The target is the UPF0102 protein DIW44_01500 from Chloroflexota.

Target sequence: MGKWGEDCAFTFLESKGFTMMARNVRTPAGEIDLIALDNGCAVFVEVKTRSHHQAGYPEEAVTEEKLEHMIDSAEHWLQDHTEYENNWRLDVVAVTGEINTQNPQIEWFENAA

Starting antibody Fv, numbered sequentially along each chain: VH: EVQLVESGGGLVQPKGSLKLSCAASGFTFSSIQMNWVRQAPGKGLEWVARIRMKNLSYVTYYADSVKDRFTISRDDSQSMLYLQMNNLKTEDTAMYYCVRSSFAYWGQGTSVTVSS VL: DIQMTQSPASLSASVGETVTITCRASGNIDNDVAWFQQKQGKSPQLLVYNANKLADGVPSRFSGSGSGTQYSLKINSLQPEDFGSYYCQHRSFESVTFGGGTKLEIK

Predicted structure:
């Protein structure tokens, strides 16, 4: 399920014109699911996969603890990619559907932090 | 080489004020969260404050023991971290360390003594 | 806020011995634990992060373990340079908490 959700999010962001840079990037603070470029802005993406719709918003699906790990992971990556020091953000992509569904529902939430 | 150099410590009377500085070099300061940690003589470590980077709106957090008396701030153009300490108490006597968010890099500390 | 209760407060051991220091959190912290070494007169140095991952340059005789609310730092085959103080730490979204510390002294 996680890999399927990440693949869906990857394809979705590509369709929005993002340049996909990396996935499953390990840092001392944790993993970054996806890293993409949106017109020169580095975008660190958390992918949430779910089997059916839930009432609520992405921030409800991402705990403060997970958000802290995303922030720490991003700052580690940025030390090796200084061109993005002032031009980056954290996004959440929620993928809803069953494994191998070709048209899952995707909710994209910019600036989740 | 990452370097964090604190300054501004000294002797100050109770209810007085003091401003600490930390000069940072060897890394991209503007994309790093920063902390102050203190250690009273012969005691353990106590986290004091954190400030996030510009892209997270410089949001600040404080230990309850210093809330409303201390203010953490930063100047990214000069790669400087600050701690404004007001209404100082004798229990604020400590070595104060400038620390990056990962806690892998610490300065050498600057000593603050609050005594009448 | 999460409280970190570290034990023992002090420990005497000889070179070559194996020691274990423990830290108990007041709530589940999902492996968000770091361990630090502080030699007398020096700044703390990171040993372990995320409960069980060694920081760069840390000897393999150091290891971290635990889950939930209970965490440990183990030092196998103590060396002269290992004596000093040790601290556990938990970091949350809004705050950072250190354990009370363990002073490790040469017997």
């Amino acid at each position: 399920m996680g890999k399927w959700g990440e693949d869906c999010a990857f394809t979705f962001l590509e369709s929005k014109g993002f340049t996909m840079m990396a996935r499953n990037v390990r840092t001392p603070a944790g993993e970054i699911d996806l890293i993409a470029l949106d017109n020169g802005c580095a975008v660190f993406v958390e992918v949430k996969t779910r089997s059916h719709h839930q009432a609520g918003y992405p921030e409800e699906a991402v705990t403060e603890e997970k958000l802290e790990h995303m922030i720490d992971s991003a700052e580690h990556w940025l030390q090796d990619h200084t061109e993005y020091e002032n031009n980056w953000r954290l996004d959440v992509v929620a993928v809803t559907g069953e494994i191998n569904t070709q048209n899952p529902q995707i909710e994209w939430f910019e600036n989740a932090a | 080489e990452v370097q964090l150099v604190e300054s501004g410590g000294g002797l100050v009377q109770p209810k007085g004020s003091l401003k600490l500085s930390c000069a940072a070099s060897g890394f991209t300061f503007s994309s790093i969260q920063m902390n102050w940690v203190r250690q009273a003589p012969g005691k353990g470590l106590e986290w004091v404050a954190r400030i996030r980077m510009k892209n997270l709106s410089y949001v600040t957090y404080y230990a309850d023991s210093v809330k409303d008396r201390f203010t953490i701030s930063r100047d990214d153009s000069q790669s400087m971290l600050y701690l404004q300490m007001n209404n100082l108490k004798t229990e604020d006597t400590a070595m104060y360390y400038c620390v990056r968010s990962s806690f892998a890099y610490w300065g050498q500390g600057t000593s603050v003594t609050v005594s009448s | 806020d999460i409280q970190m209760t570290q034990s023992p407060a002090s420990l005497s051991a000889s070179v070559g011995e194996t020691v274990t220091i423990t830290c108990r959190a007041s709530g589940n912290i999902d492996n968000d634990v770091a361990w630090f070494q502080q030699k007398q007169g020096k700044s703390p140095q990171l040993l372990v992060y995320n409960a069980n991952k060694l920081a760069d340059g840390v000897p393999s005789r150091f290891s971290g373990s635990g889950s939930g609310t209970q965490y440990s730092l183990k030092i196998n085959s103590l060396q002269p340079e290992d004596f000093g103080s040790y601290y556990c730490q938990h970091r949350s979204f809004e705050s950072v908490t250190f354990g009370g510390g363990t002073k490790l002294e040469i017997k």

All structures and binding outcomes here are computed predictions, not experimental measurements.

## Candidate 1: VH S101V

VH Ser101, in CDR-H3, hydrogen bonds to target Glu75, and S101V replaces it with a branched, nonpolar residue. Predicted binding is much weaker, so the starting design remains the baseline. No reliable pose emerges, but valine probably suits this acidic neighborhood less well than a small hydroxyl side chain.

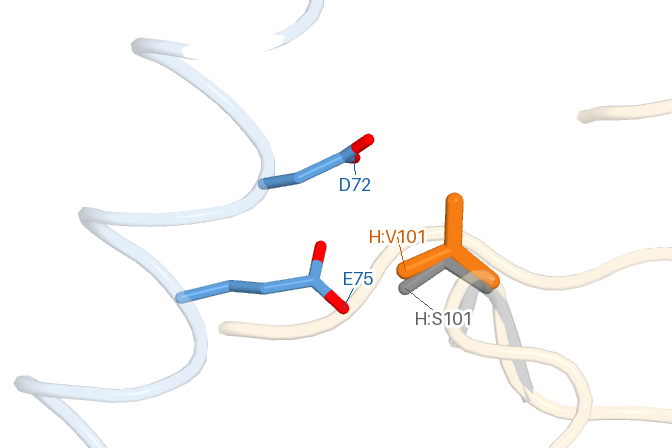
VH S101V is overlaid on the baseline pose, with the old side chain gray, the new one orange, and target Asp72 and Glu75 blue. Each close-up shows one of several predicted models, with close polar atoms joined by dashes; the description keeps to bonds found in a majority of the models.

## Candidate 2: VH S31I, VH R50P, VL Y49R

VH Ser31 contacts target Leu78, Gln79 and Glu85, VH Arg50 forms a salt bridge with target Glu68, and VL Tyr49 rests on target Pro28. Together, S31I, R50P and Y49R are predicted to weaken binding greatly, leaving the pose uncertain. Proline cannot keep the salt bridge and may distort the backbone, though its effect is not isolated.

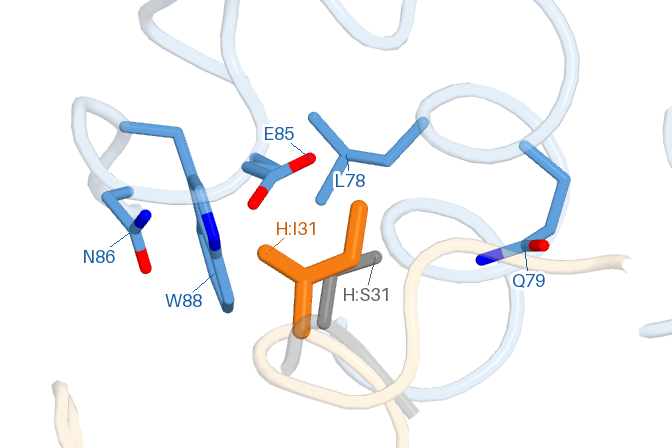
VH S31I is overlaid on the baseline pose near target Leu78, Gln79 and Glu85.

## Candidate 3: VH I32S, VH S102G

I32S puts a small polar residue where VH Ile32, in CDR-H1, lies against target Glu75 and Gln79. S102G trims VH Ser102, which only grazes that glutamate. Predicted affinity increases, and this pair becomes the baseline.

VH Ser32 hydrogen bonds to both target residues, and VH Arg100 gains a salt bridge to target Glu75, although a few neighboring contacts disappear. VH Gly102 makes little contact. A hydroxyl plausibly matches this polar patch better than isoleucine, but either substitution could contribute.

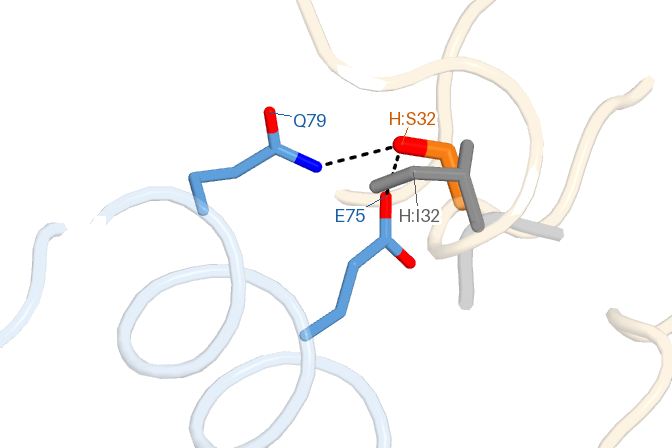
VH I32S is shown beside target Glu75 and Gln79.

## Candidate 4: VH S101T, VL F93L

S101T adds a methyl group to VH Ser101, the partner of target Glu75. F93L removes the CDR-L3 ring that VL Phe93 lays against target Glu64 and Leu67. The candidate is predicted to bind far more weakly and has no dependable pose. Crowding in CDR-H3 or poorer packing in CDR-L3 could be responsible.

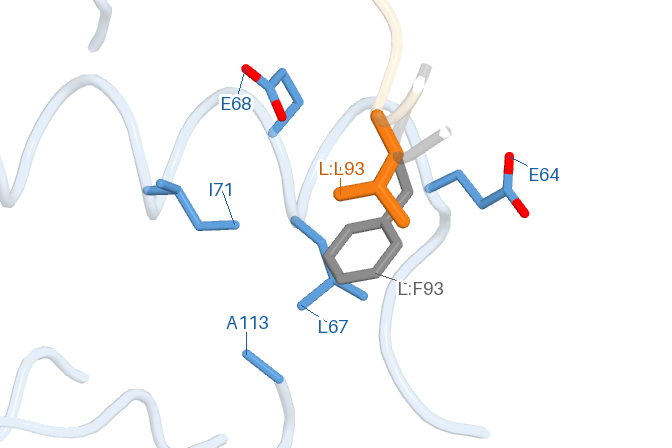
VL F93L appears with target Glu64, Leu67 and Glu68.

## Candidate 5: VH T28N, VL D30Y, VL N50S

VH Thr28 touches target Thr82 and makes a backbone hydrogen bond to target Gln79. VL Asp30 has no consistent partner, while VL Asn50 hydrogen bonds to target His69. With T28N, D30Y and N50S, predicted affinity decreases sharply. The complex is too uncertain for its contacts to explain why.

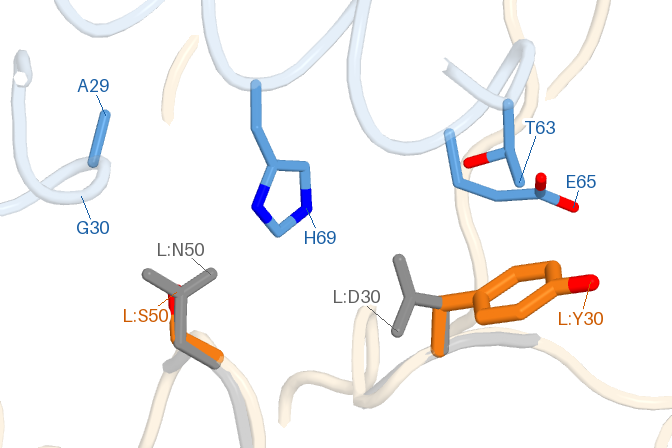
VL D30Y and N50S are overlaid on the baseline pose near target Ala29, Glu65 and His69.

## Candidate 6: VH Q33S, VH N55K, VL F93G

VH Gln33 touches target Ile71 and hydrogen bonds to target Asp72 and Glu75. VH Asn55 hydrogen bonds to the backbone of target Trp88, and VL Phe93 covers target Glu64 and Leu67. Combining Q33S, N55K and F93G is predicted to diminish binding severely. No trustworthy pose results, perhaps because separate parts of the interface are disturbed at once.

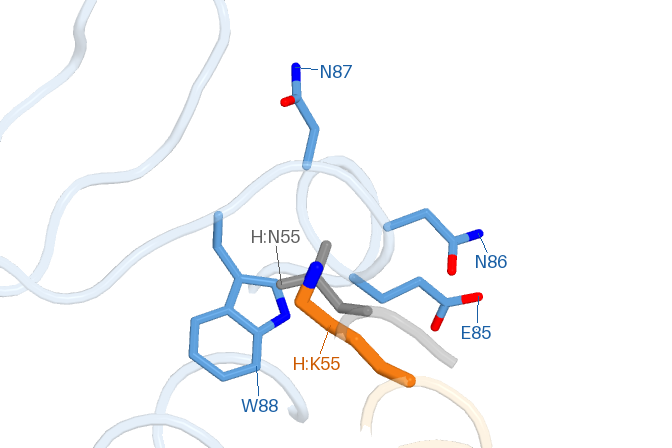
VH N55K is shown near target Glu85, Asn86, Asn87 and Trp88.

## Candidate 7: VH S31I, VL F93G, VL E94G

S31I enlarges VH Ser31, which now only brushes target Glu75, Gln79 and Glu85. F93G takes the VL Phe93 ring off target Glu64 and Leu67, and E94G removes the charge of VL Glu94, which lacks a stable contact. Predicted binding is stronger, and all three substitutions enter the baseline.

VH Ile31 packs against target Leu78, Gln79 and Glu85, while the glycines hardly reach the target. The added nonpolar surface may help, as may removing an acid near target glutamates. Two of these substitutions appeared in rejected candidates, a reminder that a group's outcome does not judge each member.

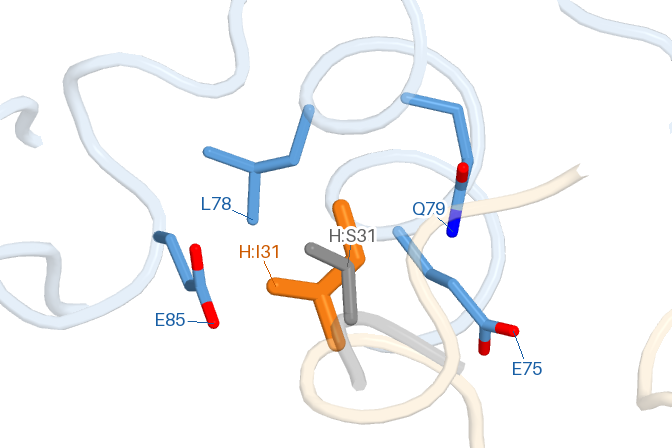
VH S31I is drawn with target Glu75, Leu78, Gln79 and Glu85.

## Candidate 8: VH M53S, VH L56S

In CDR-H2, VH Met53 and Leu56 both lie against target Ile71 and Trp88, also reaching target Glu75 and Ala113, respectively. M53S and L56S shrink both, and predicted binding is far weaker. VH Ser53 hydrogen bonds to target Glu75, but VH Ser56 scarcely meets target Ile71. New polar contacts apparently cannot make up for uncovering this hydrophobic patch.

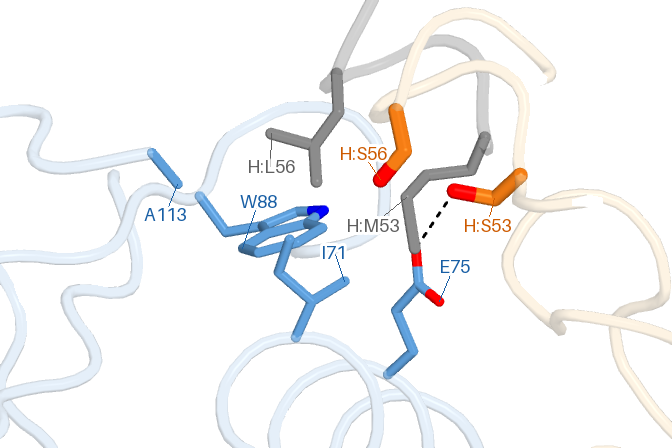
VH M53S and L56S are shown with target Ile71, Glu75, Trp88 and Ala113.

## Candidate 9: VH Q33S, VL R91D

Target Asp72 accepts a hydrogen bond from VH Gln33 and forms a salt bridge with VL Arg91. Q33S shortens the first partner, and R91D reverses the charge of the second. Predicted affinity decreases greatly.

VH Ser33 hydrogen bonds to target Glu75. VL Asp91 contacts target His69 but sits close to target Asp72, and VH Arg50 loses its bridge to target Glu68. Repulsion between the aspartates is a likely contributor.

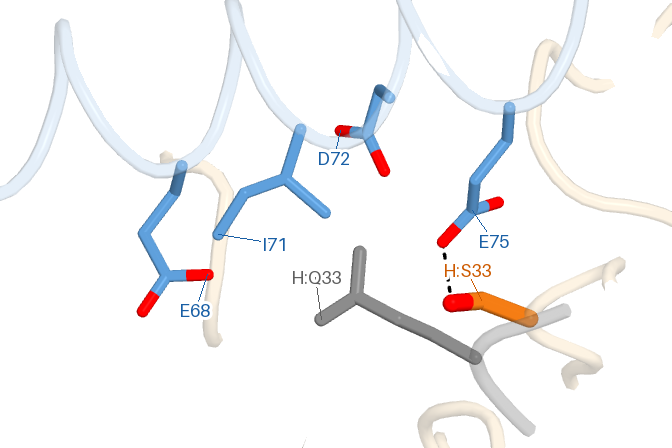
VH Q33S appears among target Glu68, Ile71, Asp72 and Glu75.

## Candidate 10: VH L56Y

VH Leu56 nestles against target Ile71, Trp88 and Ala113. With the larger ring of L56Y, the design is predicted to bind more weakly. VH Tyr56 keeps those partners and adds target Leu90, so the contacts alone do not explain the result. Leucine's shape may simply fit better.

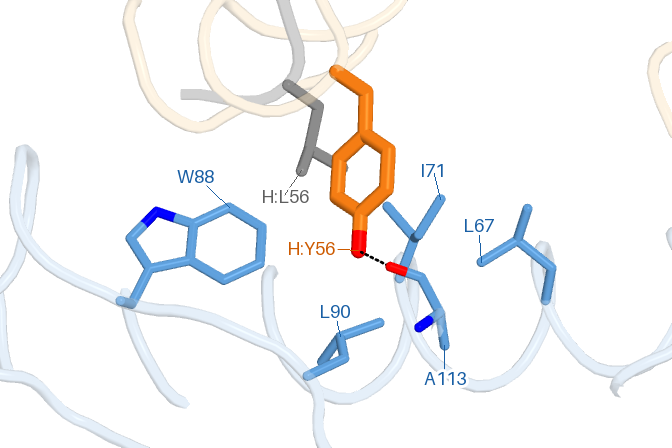
VH L56Y is shown with target Ile71, Trp88, Leu90 and Ala113.

## Candidate 11: VH Q33S, VH S101V, VL D32S

The side chains of VH Gln33, VH Ser101 and VL Asp32 hydrogen bond to target Asp72, Glu75 and His69, respectively. Q33S, S101V and D32S together are predicted to weaken binding.

VH Ser33 bonds to target Glu75, VH Val101 rests on target Asp72, and VL Ser32 makes only glancing contact. VH Arg52 gains salt bridges to both acids, while VH Arg50 loses its own. This rearrangement may be why the setback is milder than with valine alone, though the baseline also differs.

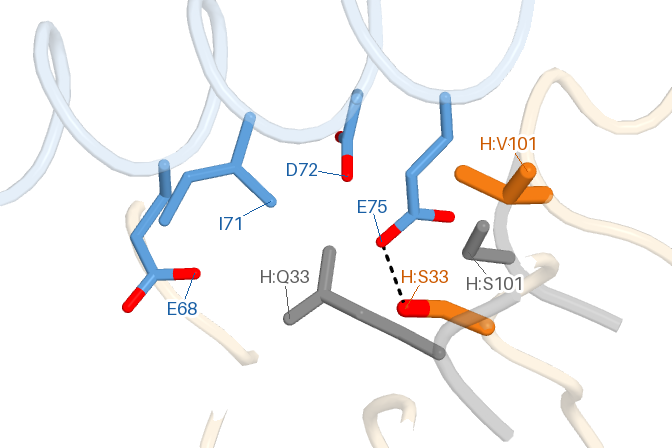
VH Q33S and S101V are drawn beside target Glu68, Ile71, Asp72 and Glu75.

## Candidate 12: VH S101D, VL R91Y

S101D places an acid where VH Ser101 bonds to target Glu75, and R91Y removes the charge pairing VL Arg91 with target Asp72. The result is much weaker predicted binding. VH Asp101 lies near target Glu68, Asp72 and Glu75, and VL Tyr91 finds no lasting partner. Both changes make the antibody more negative, which this acidic helix probably opposes.

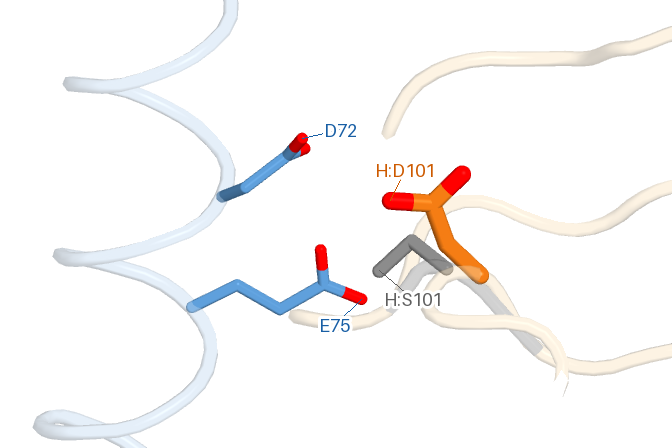
VH S101D is shown next to target Asp72 and Glu75.

## Candidate 13: VH I31L, VH L56F

I31L reshapes VH Ile31, which touches target Leu78, Gln79 and Glu85. L56F enlarges VH Leu56 against target Ile71, Trp88 and Ala113. Predicted affinity decreases. Both new residues retain these partners, and VH Phe56 also reaches target Leu90. The resemblance to L56Y suggests that a ring fits less well here, although I31L may share responsibility.

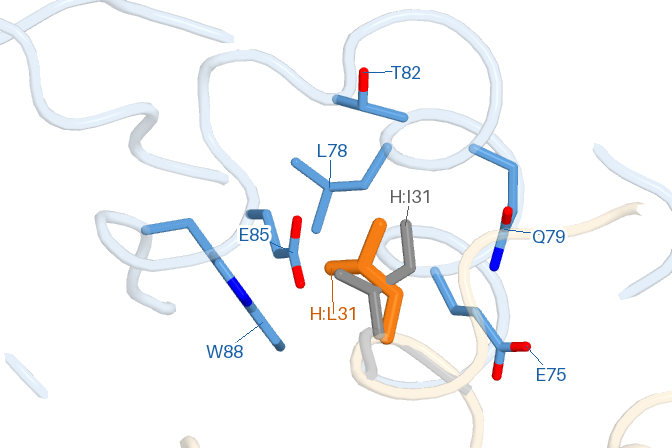
VH I31L appears with target Leu78, Gln79, Thr82 and Glu85.

## Candidate 14: VH S30A

S30A removes the hydroxyl through which VH Ser30 bonds to target Glu85. Predicted binding is essentially unchanged, and the baseline keeps serine. VH Ala30 only skims the glutamate, so the bond seems to add little, perhaps because water competes for it.

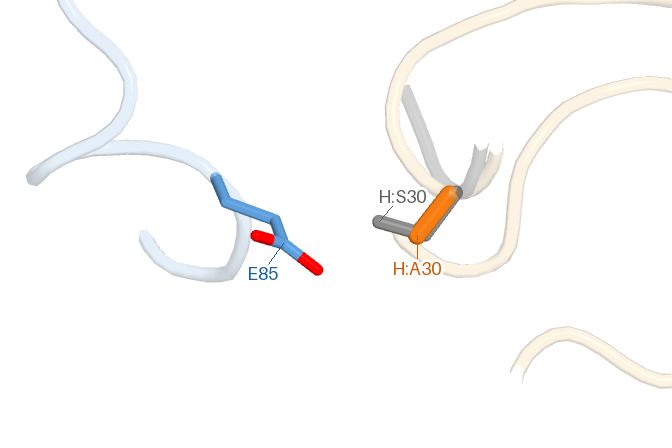
VH S30A is shown beside target Glu85.

## Candidate 15: VL G93Y

VL Gly93 makes only faint contact with target Glu64, Glu65 and Glu68, and G93Y returns a ring to this position. The substitution is predicted to boost binding and is kept.

VL Tyr93 lies against target Glu64 and Leu67, as the original phenylalanine did. Elsewhere, VH Gln33 gains a hydrogen bond to target Glu68, while it and VH Ser101 lose theirs to target Glu75. Restored packing is the likely benefit, suggesting that candidate 7 improved despite losing its ring.

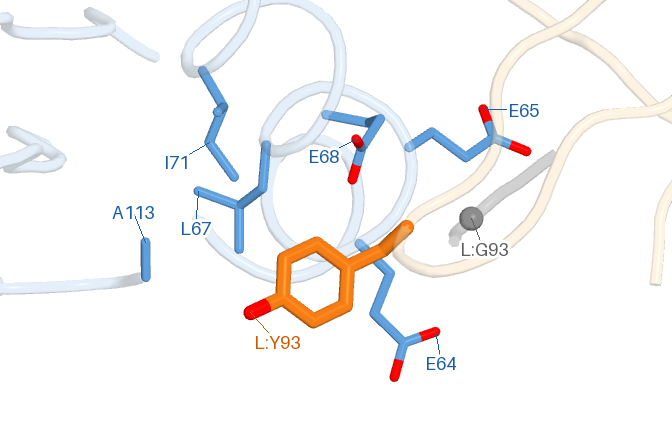
VL G93Y is drawn with target Glu64, Glu65, Leu67 and Glu68.

## The resulting design and the target's preferences

Candidate 15 is the best overall and is predicted to bind much more tightly than the starting antibody. Relative to that start, it carries VH S31I, I32S and S102G, with VL F93Y and E94G.

Final sequence: VH: EVQLVESGGGLVQPKGSLKLSCAASGFTFSISQMNWVRQAPGKGLEWVARIRMKNLSYVTYYADSVKDRFTISRDDSQSMLYLQMNNLKTEDTAMYYCVRSGFAYWGQGTSVTVSS VL: DIQMTQSPASLSASVGETVTITCRASGNIDNDVAWFQQKQGKSPQLLVYNANKLADGVPSRFSGSGSGTQYSLKINSLQPEDFGSYYCQHRSYGSVTFGGGTKLEIK

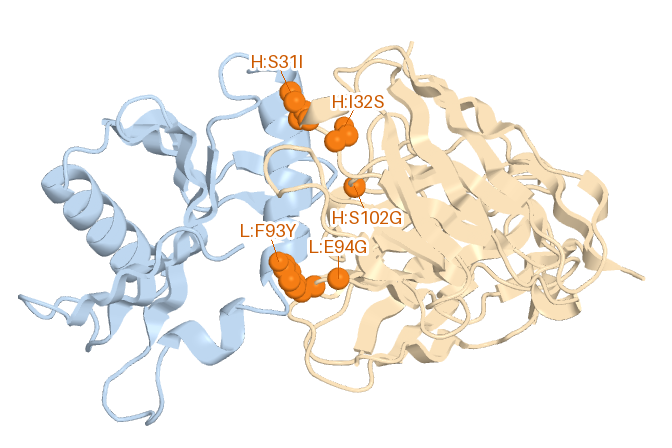
The final complex shows the target in pale blue and the antibody in pale orange, with side chains that differ from the start as orange spheres.

The predictions favor positive and polar groups facing target Glu68, Asp72 and Glu75. Arginines at VH 50, 52 and 100 and VL 91 supply salt bridges, supported by VH Gln33 and small serines at VH 32 and 101.

Around this acidic center, they favor well-fitted packing: VH Met53 and Leu56 on target Ile71 and Trp88, a ring at VL 93 against target Leu67, and probably VH Ile31 beside target Leu78. The hydroxyl of VH Ser30 appears dispensable.

Changes to avoid are acids at VH 101 or VL 91, branched residues at VH 101, serines at both VH 53 and 56, and rings at VH 56. Many of these preferences rest on combined substitutions, so the clearest evidence comes from the single changes VH S101V, VH L56Y, VH S30A and VL G93Y.